Nanobody replacements against an acyl carrier protein

The target was an acyl carrier protein from Bacillota: MQTAYENEIKERVIEVVKRNSMFNAENVSESSNIRRDHGIDSIKMVELVVDLEDEFDIEVDSCSLSFENFSTVELIIRYVIGKAGNGGEA

The starting nanobody, numbered sequentially along its chain, was: QVQLVQSGGGLVQAGGSLRLSCAASVRISLNYAMGWYRQAPGKQRELVADISSRGSTNYADSGKGRFTISRDNAKNTVYLQMNRLKPEDTAVYYCHARSLRRPGAAAWGQGTQVTVSS

The predicted pose of the binder on its target:
């Protein structure tokens, strides 16, 4: 069972993706492909990343930023959870 | 630097109830998930319950149906109501805060002993 902490991160990521979606925002889910299902192309992806950075007060690595790493909402959630959990060392 | 100050706890007979409180030094309403952990002698610290900044809750199986976590954002306080206590609930209970923004160290309360006698 996931913690309430992890579930809240999921909810917030979904909210960020919804507000950056070109279409079908109401149906954003963990399985969504952000380009195919919501129209978030490479230009819109930059805007999405800035929004994620502001929402979670994090910095997204340029090495991590690709459609392969950010293609689904689930992958974005995993990235944010990993970033929040690992950043305490810096 | 979140500081967490716990109150409540003590000795209670099996079947009894206790309410634990945890007051935070900073506003917790928007960006903190709060939780309760416990540690019995010789065991690892384990999650009992946590609550999101928005009020969604999660419970470990060991206390599900008997324990209720809640928060009062105006008082900056999180509570654990423990009902139908069993001797196996005997442990030191710790309040825990975890930020949803910027990776930060988890903050822990000082701990409070809960002892359930048969």
């Amino acid at each position: 069972m996931q913690t309430a902490y992890e579930n809240e991160i999921k909810e917030r990521v979904i909210e960020v993706v919804k507000r950056n979606s070109m279409f079908n925002a109401e149906n954003v889910s963990e399985s969504s492909n952000i380009r195919r299902d919501h129209g978030i192309d490479s230009i819109k992806m930059v805007e999405l990343v800035v929004d994620l950075e502001d929402e979670f007060d994090i910095e997204v690595d340029s090495c991590s930023l690709s459609f392969e790493n950010f293609s689904t909402v689930e992958l974005i959630i995993r990235y944010v959870i990993g970033k929040a959990g690992n950043g305490g060392e810096a | 630097q979140v500081q967490l100050v716990q109150s409540g706890g003590g000795l209670v007979q099996a079947g009894g109830s206790l309410r634990l409180s945890c007051a935070a030094s900073v506003r917790i309403s928007l960006n903190y998930a709060m939780g309760w952990y416990r540690q019995a002698p010789g065991k690892q610290r384990e999650l009992v319950a946590d609550i999101s900044s928005r009020g969604s809750t999660n419970y470990a199986d060991s206390g599900k149906g008997r324990f209720t976590i809640s928060r009062d954002n105006a008082k900056n306080t999180v509570y654990l109501q423990m009902n139908r206590l069993k001797p196996e609930d005997t442990a030191v209970y710790y309040c825990h805060a975890r930020s949803l923004r910027r990776p930060g160290a988890a903050a822990w309360g000082q701990g409070t002993q809960v002892t359930v006698s048969s």

All structures and binding outcomes here were computed, and none was measured in an experiment.

Design 1. R98Y, in the binder's CDR3, was predicted to be very harmful. R98 had packed against the target's Y5, but with tyrosine in its place no reliable binding pose emerged. Arginine is long, flexible and charged, and a rigid ring may have been a poor substitute.

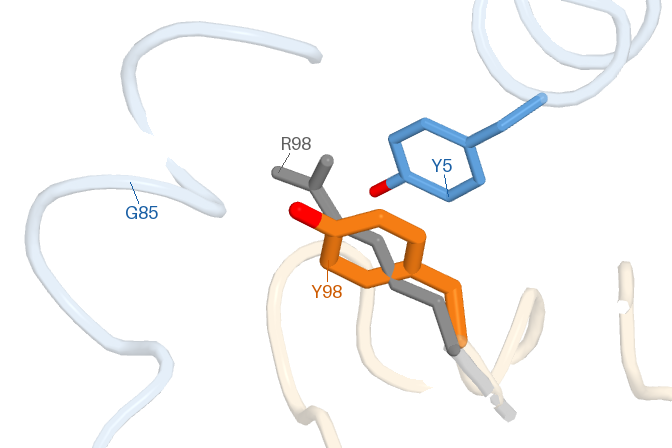
R98Y near target Y5 and G85, with the old side chain gray, the new one orange and target residues blue. Only one of the repeated predictions is pictured each time, with dashes for its possible hydrogen bonds; a bond that most other predictions lack is treated as absent in the text.

Design 2. R98T gave a large predicted loss, again leaving the complex uncertain. Threonine is short and branches close to the backbone, so it may have been unable to reach the target's Y5 as arginine had.

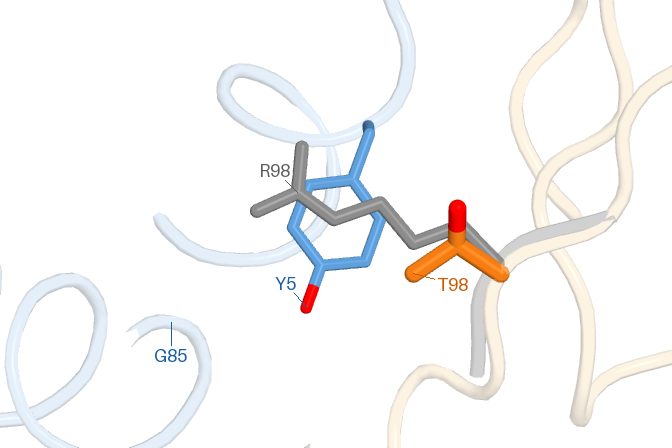
R98T, laid onto the parent pose, near target Y5 and G85.

Design 3. R98Y+L100W was computed to be strongly unfavorable. The binder's L100 had made nonpolar contact with target Y5, E8 and I9, and the variant had no dependable pose. Since R98Y alone had done as much, the effect of the tryptophan remained unknown.

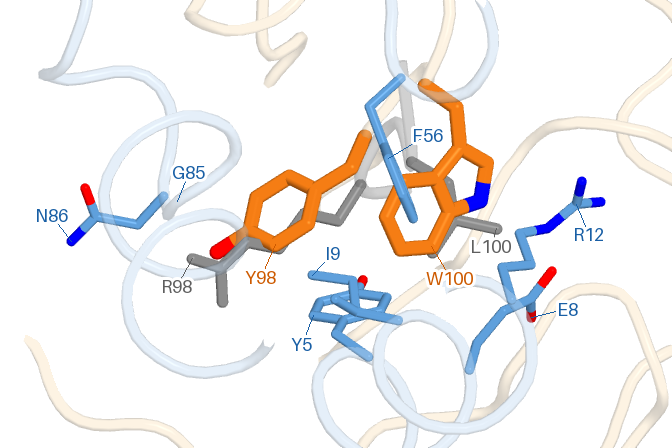
R98Y+L100W near target Y5, E8, I9 and F56.

Design 4. R101F+P103E, both in CDR3, was expected to hurt badly. R101 had hydrogen-bonded to the backbone of target D54 and E55 and rested against F56 and D57, while P103 only grazed G87. No convincing pose remained. Phenylalanine cannot donate side-chain hydrogen bonds, and glutamate brought negative charge toward an acidic patch, so either could have contributed.

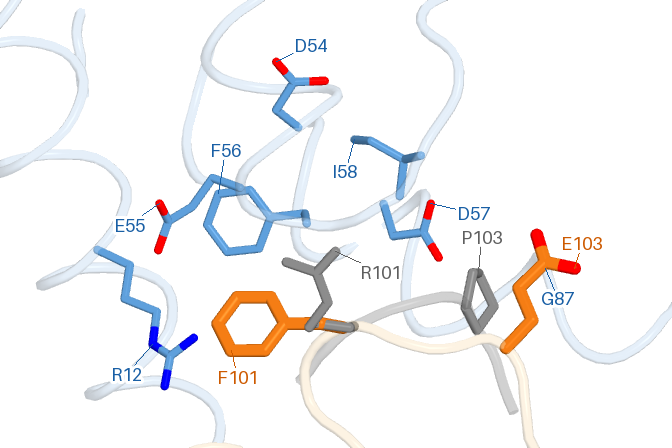
R101F+P103E, laid onto the parent pose, near target D54, E55, F56, D57 and G87.

Design 5. For R54S+R102Y, the prediction was a large loss. The binder's R54, in CDR2, had formed salt bridges with target E8, E11 and E15, which a small neutral serine could not replace. R102 had made a backbone-to-backbone hydrogen bond with target F56. The variant could not be placed with confidence, and the two effects could not be separated.

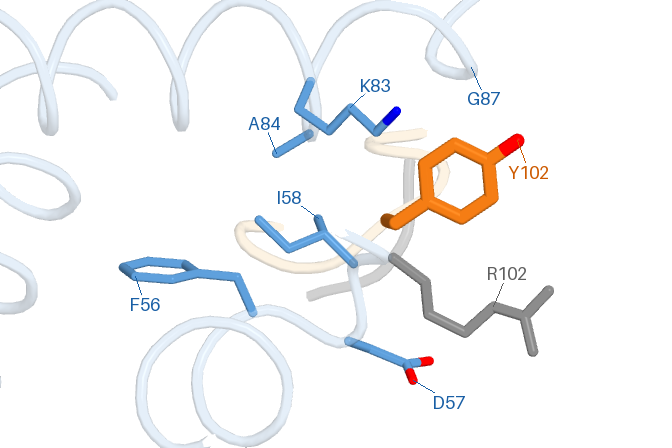
The R102Y replacement near target F56, D57 and I58.

Design 6. R102G was predicted to be helpful and entered the parent sequence. The hydrogen bond to target F56 survived, as it required only backbone atoms. Elsewhere, the binder's S52 lost its packing against A4, and S99 lost its backbone hydrogen bond to Y5. The contacts did not explain the gain, though glycine may have let the loop settle more comfortably.

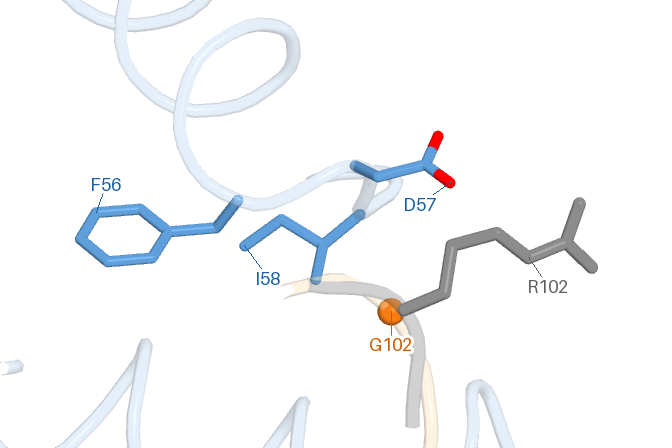
R102G beside target F56, D57 and I58.

Design 7. N58R, in CDR2, was computed to be highly unfavorable. In the new parent sequence, N58 lay against the target's M1 and hydrogen-bonded to the backbone of Q2. Arginine gave no trustworthy pose, perhaps because it was too long for this spot at the target's N-terminus.

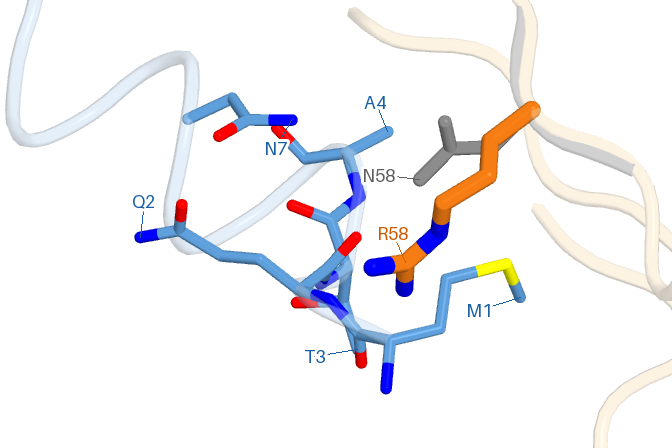
N58R, laid onto the parent pose, near target M1, Q2 and T3.

Design 8. S52R, also in CDR2, brought a large predicted loss. The small serine had sat against the target's E8. An arginine might have paired with that glutamate, but no reliable complex emerged, which suggested that room mattered more here than opposite charge.

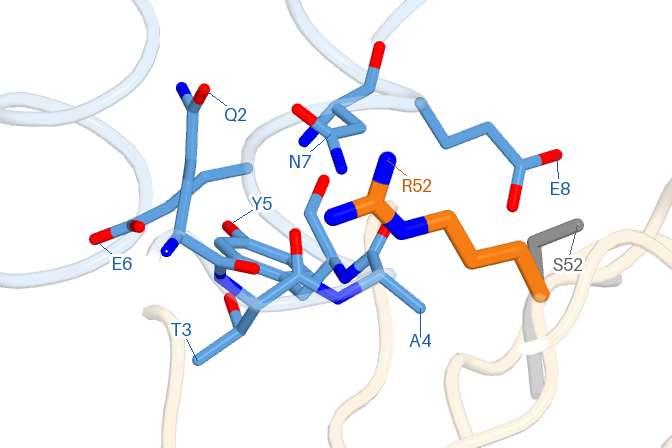
S52R, laid onto the parent pose, near target A4, N7 and E8.

Design 9. R98W was predicted to be very harmful. Tryptophan still packed against the target's Y5, but the binder's N31, in CDR1, lost its hydrogen bond to target R12. The large ring may have shifted the binder, and touching Y5 was evidently not enough.

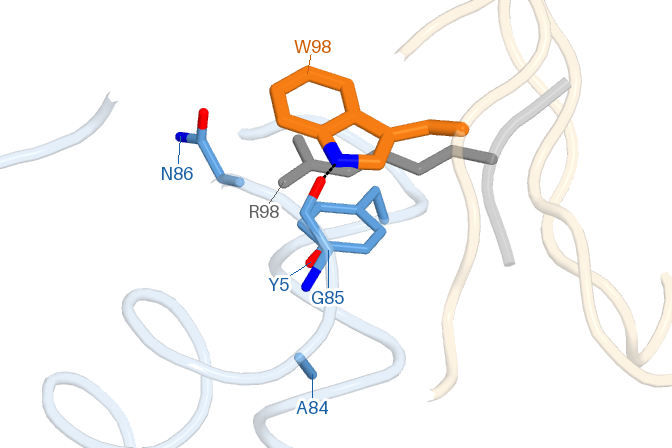
R98W near target Y5, A84 and G85.

Design 10. R54G+S56N was expected to hurt considerably. Glycine gave up the salt bridges to target E8, E11 and E15 and only brushed E8. At binder position 56, serine had skimmed A4, and asparagine merely skimmed A4 and E11. The missing charge pairing was a plausible cause, although neither replacement was tested alone.

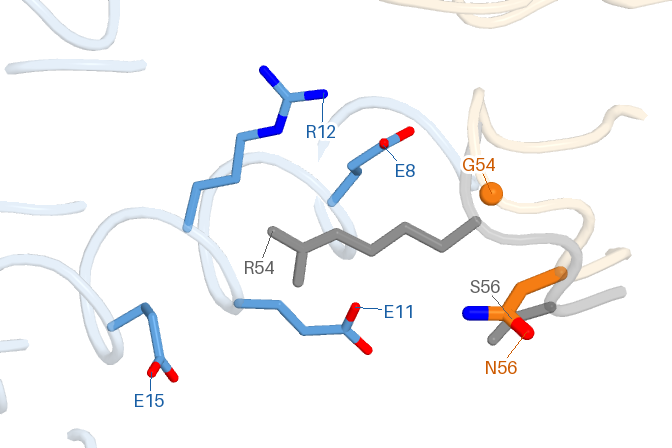
R54G+S56N near target E8, E11, R12 and E15.

Design 11. A33W, in CDR1, was computed to be strongly unfavorable. The alanine methyl group had fitted against the target's Y5, whereas tryptophan left the pose unresolved. Its much larger side chain probably competed for the space that Y5 occupied.

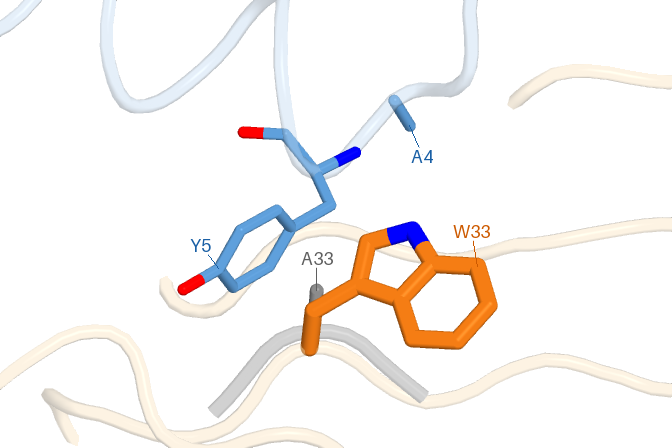
A33W beside target A4 and Y5.

Design 12. S52N+S56Y gave a predicted gain, and both replacements joined R102G in the parent sequence. N52 kept the contact with target E8, packed against A4, and hydrogen-bonded to N7 and the A4 backbone. Y56 lay against A4 and N7, where serine had hardly reached. A compact amide and a broad ring appeared to cover this helix better, outweighing the hydrogen bonds lost from binder S53 to R12 and from N58 to the Q2 backbone. Neither replacement could be credited alone.

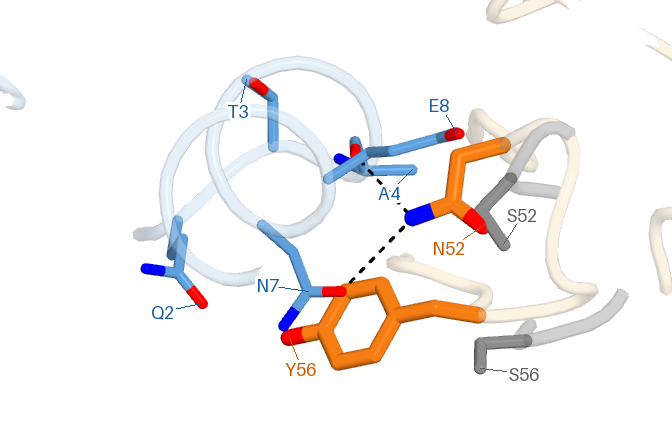
S52N+S56Y near target A4, N7 and E8.

Design 13. A33W+R101N was predicted to be very harmful, and no credible pose was found. It put tryptophan where alanine had met target Y5 and shortened the side chain that had reached the backbone of target D54 and E55. A33W had already caused a large predicted loss by itself, so little could be learned about R101N.

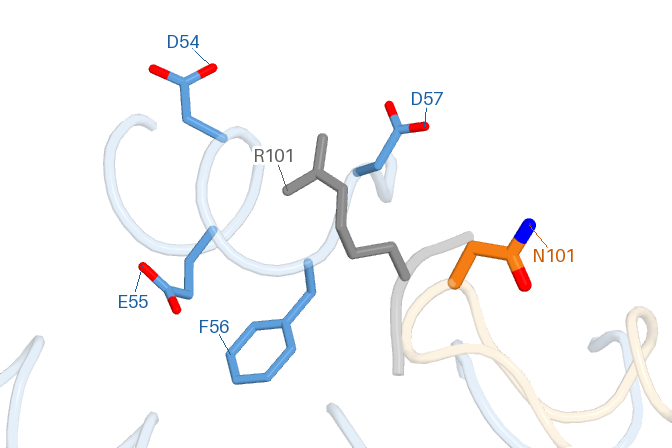
The R101N replacement, laid onto the parent pose, near target D54, E55, F56 and D57.

Design 14. R54N was computed to be unfavorable. Asparagine made a hydrogen bond to target E11, but the packing against E8 and the salt bridges to E8, E11 and E15 were gone. This single replacement suggested that a long, positive side chain suited the glutamate cluster, despite the like charge of target R12 nearby.

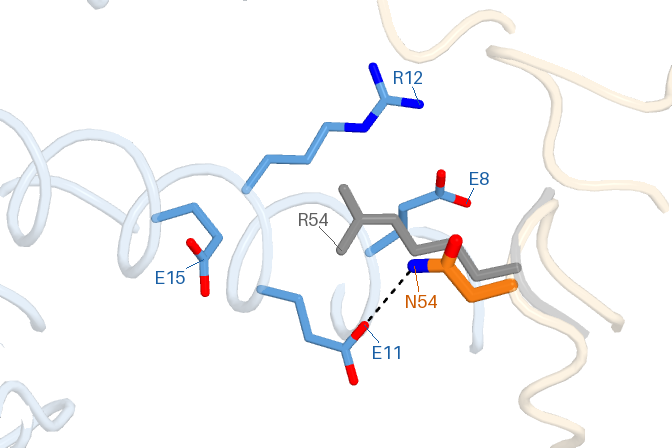
R54N near target E8, E11, R12 and E15.

Design 15. With D50P+R98Q came a large predicted loss. The binder's D50, in CDR2, had packed against target T3 and A4 and hydrogen-bonded to the A4 backbone, while R98 had met Y5. The resulting pose was too uncertain to read. Proline lacks a hydrogen-bonding side chain and can distort a strand, but glutamine also removed the charge at 98, so the cause stayed open.

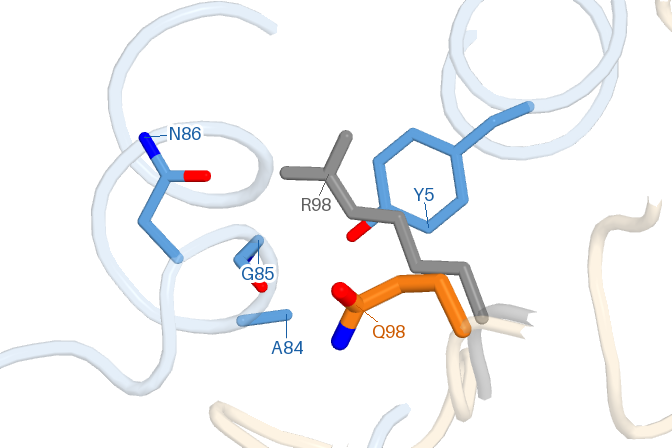
The R98Q replacement, laid onto the parent pose, near target Y5 and G85.

Design 16. N52L was expected to hurt severely, and it yielded no dependable complex. Leucine is close to asparagine in size but cannot form its hydrogen bonds to target N7 and the A4 backbone. Taken with serine and arginine, this suggested that position 52 needed to be both compact and polar.

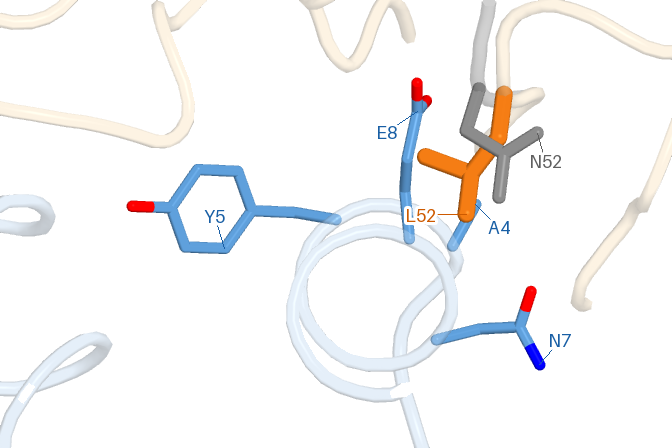
N52L, laid onto the parent pose, near target A4, N7 and E8.

Design 17. R54H+R98L was predicted to be harmful. Histidine, which is mostly uncharged at neutral pH, still packed against target E8 but formed no salt bridges. Leucine kept the contact with target Y5. The predicted loss was milder than with other replacements at 98, hinting that leucine was better tolerated, although it was never tested alone.

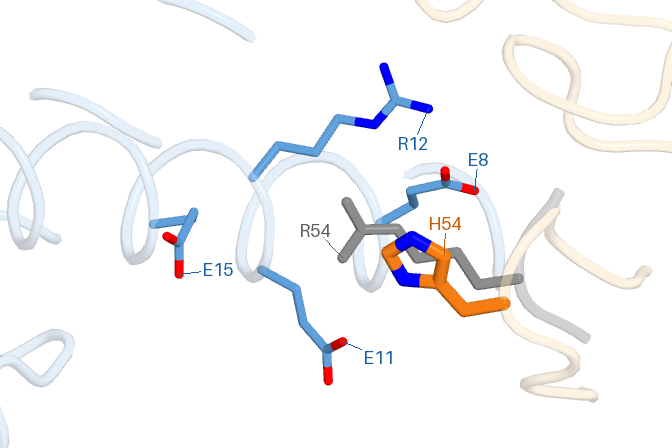
The R54H replacement near target E8, E11, R12 and E15.

The best design overall was design 12, carrying S52N+S56Y+R102G. It was predicted to bind far better than the starting nanobody, with moderate confidence in the modelled interface.

Its sequence was: QVQLVQSGGGLVQAGGSLRLSCAASVRISLNYAMGWYRQAPGKQRELVADINSRGYTNYADSGKGRFTISRDNAKNTVYLQMNRLKPEDTAVYYCHARSLRGPGAAAWGQGTQVTVSS

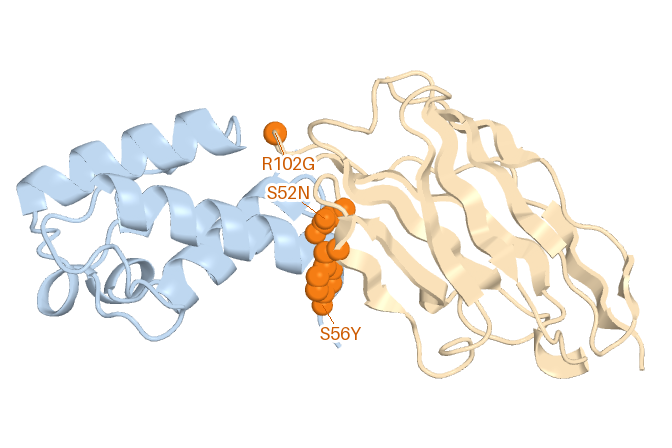
The final complex, with the target pale blue, the binder pale orange and side chains that differ from the start as orange spheres.

The predictions favored a binder that gripped the target's first helix and reached across to the stretch from D54 to D57. Around target Y5, they favored a small alanine at binder position 33 and arginine at 98, with L100 retained against Y5, E8 and I9. Along target A4, N7 and E8, they favored a compact, polar asparagine at 52 together with tyrosine at 56. The cluster of target E8, E11 and E15 was best served by arginine at 54. At binder position 102, glycine was preferred, as the hydrogen bond to target F56 needed no side chain.

The best design also kept hydrogen bonds from binder L30 and N31 to target R12, from D50 to the A4 backbone, from S53 to E8, and from R101 to the backbone of D54 and E55, though none of these positions was changed alone. The predictions argued against bulk at 33, aromatic rings or threonine at 98, arginine at 52 or 58, a nonpolar side chain at 52, and giving up the positive charge at 54.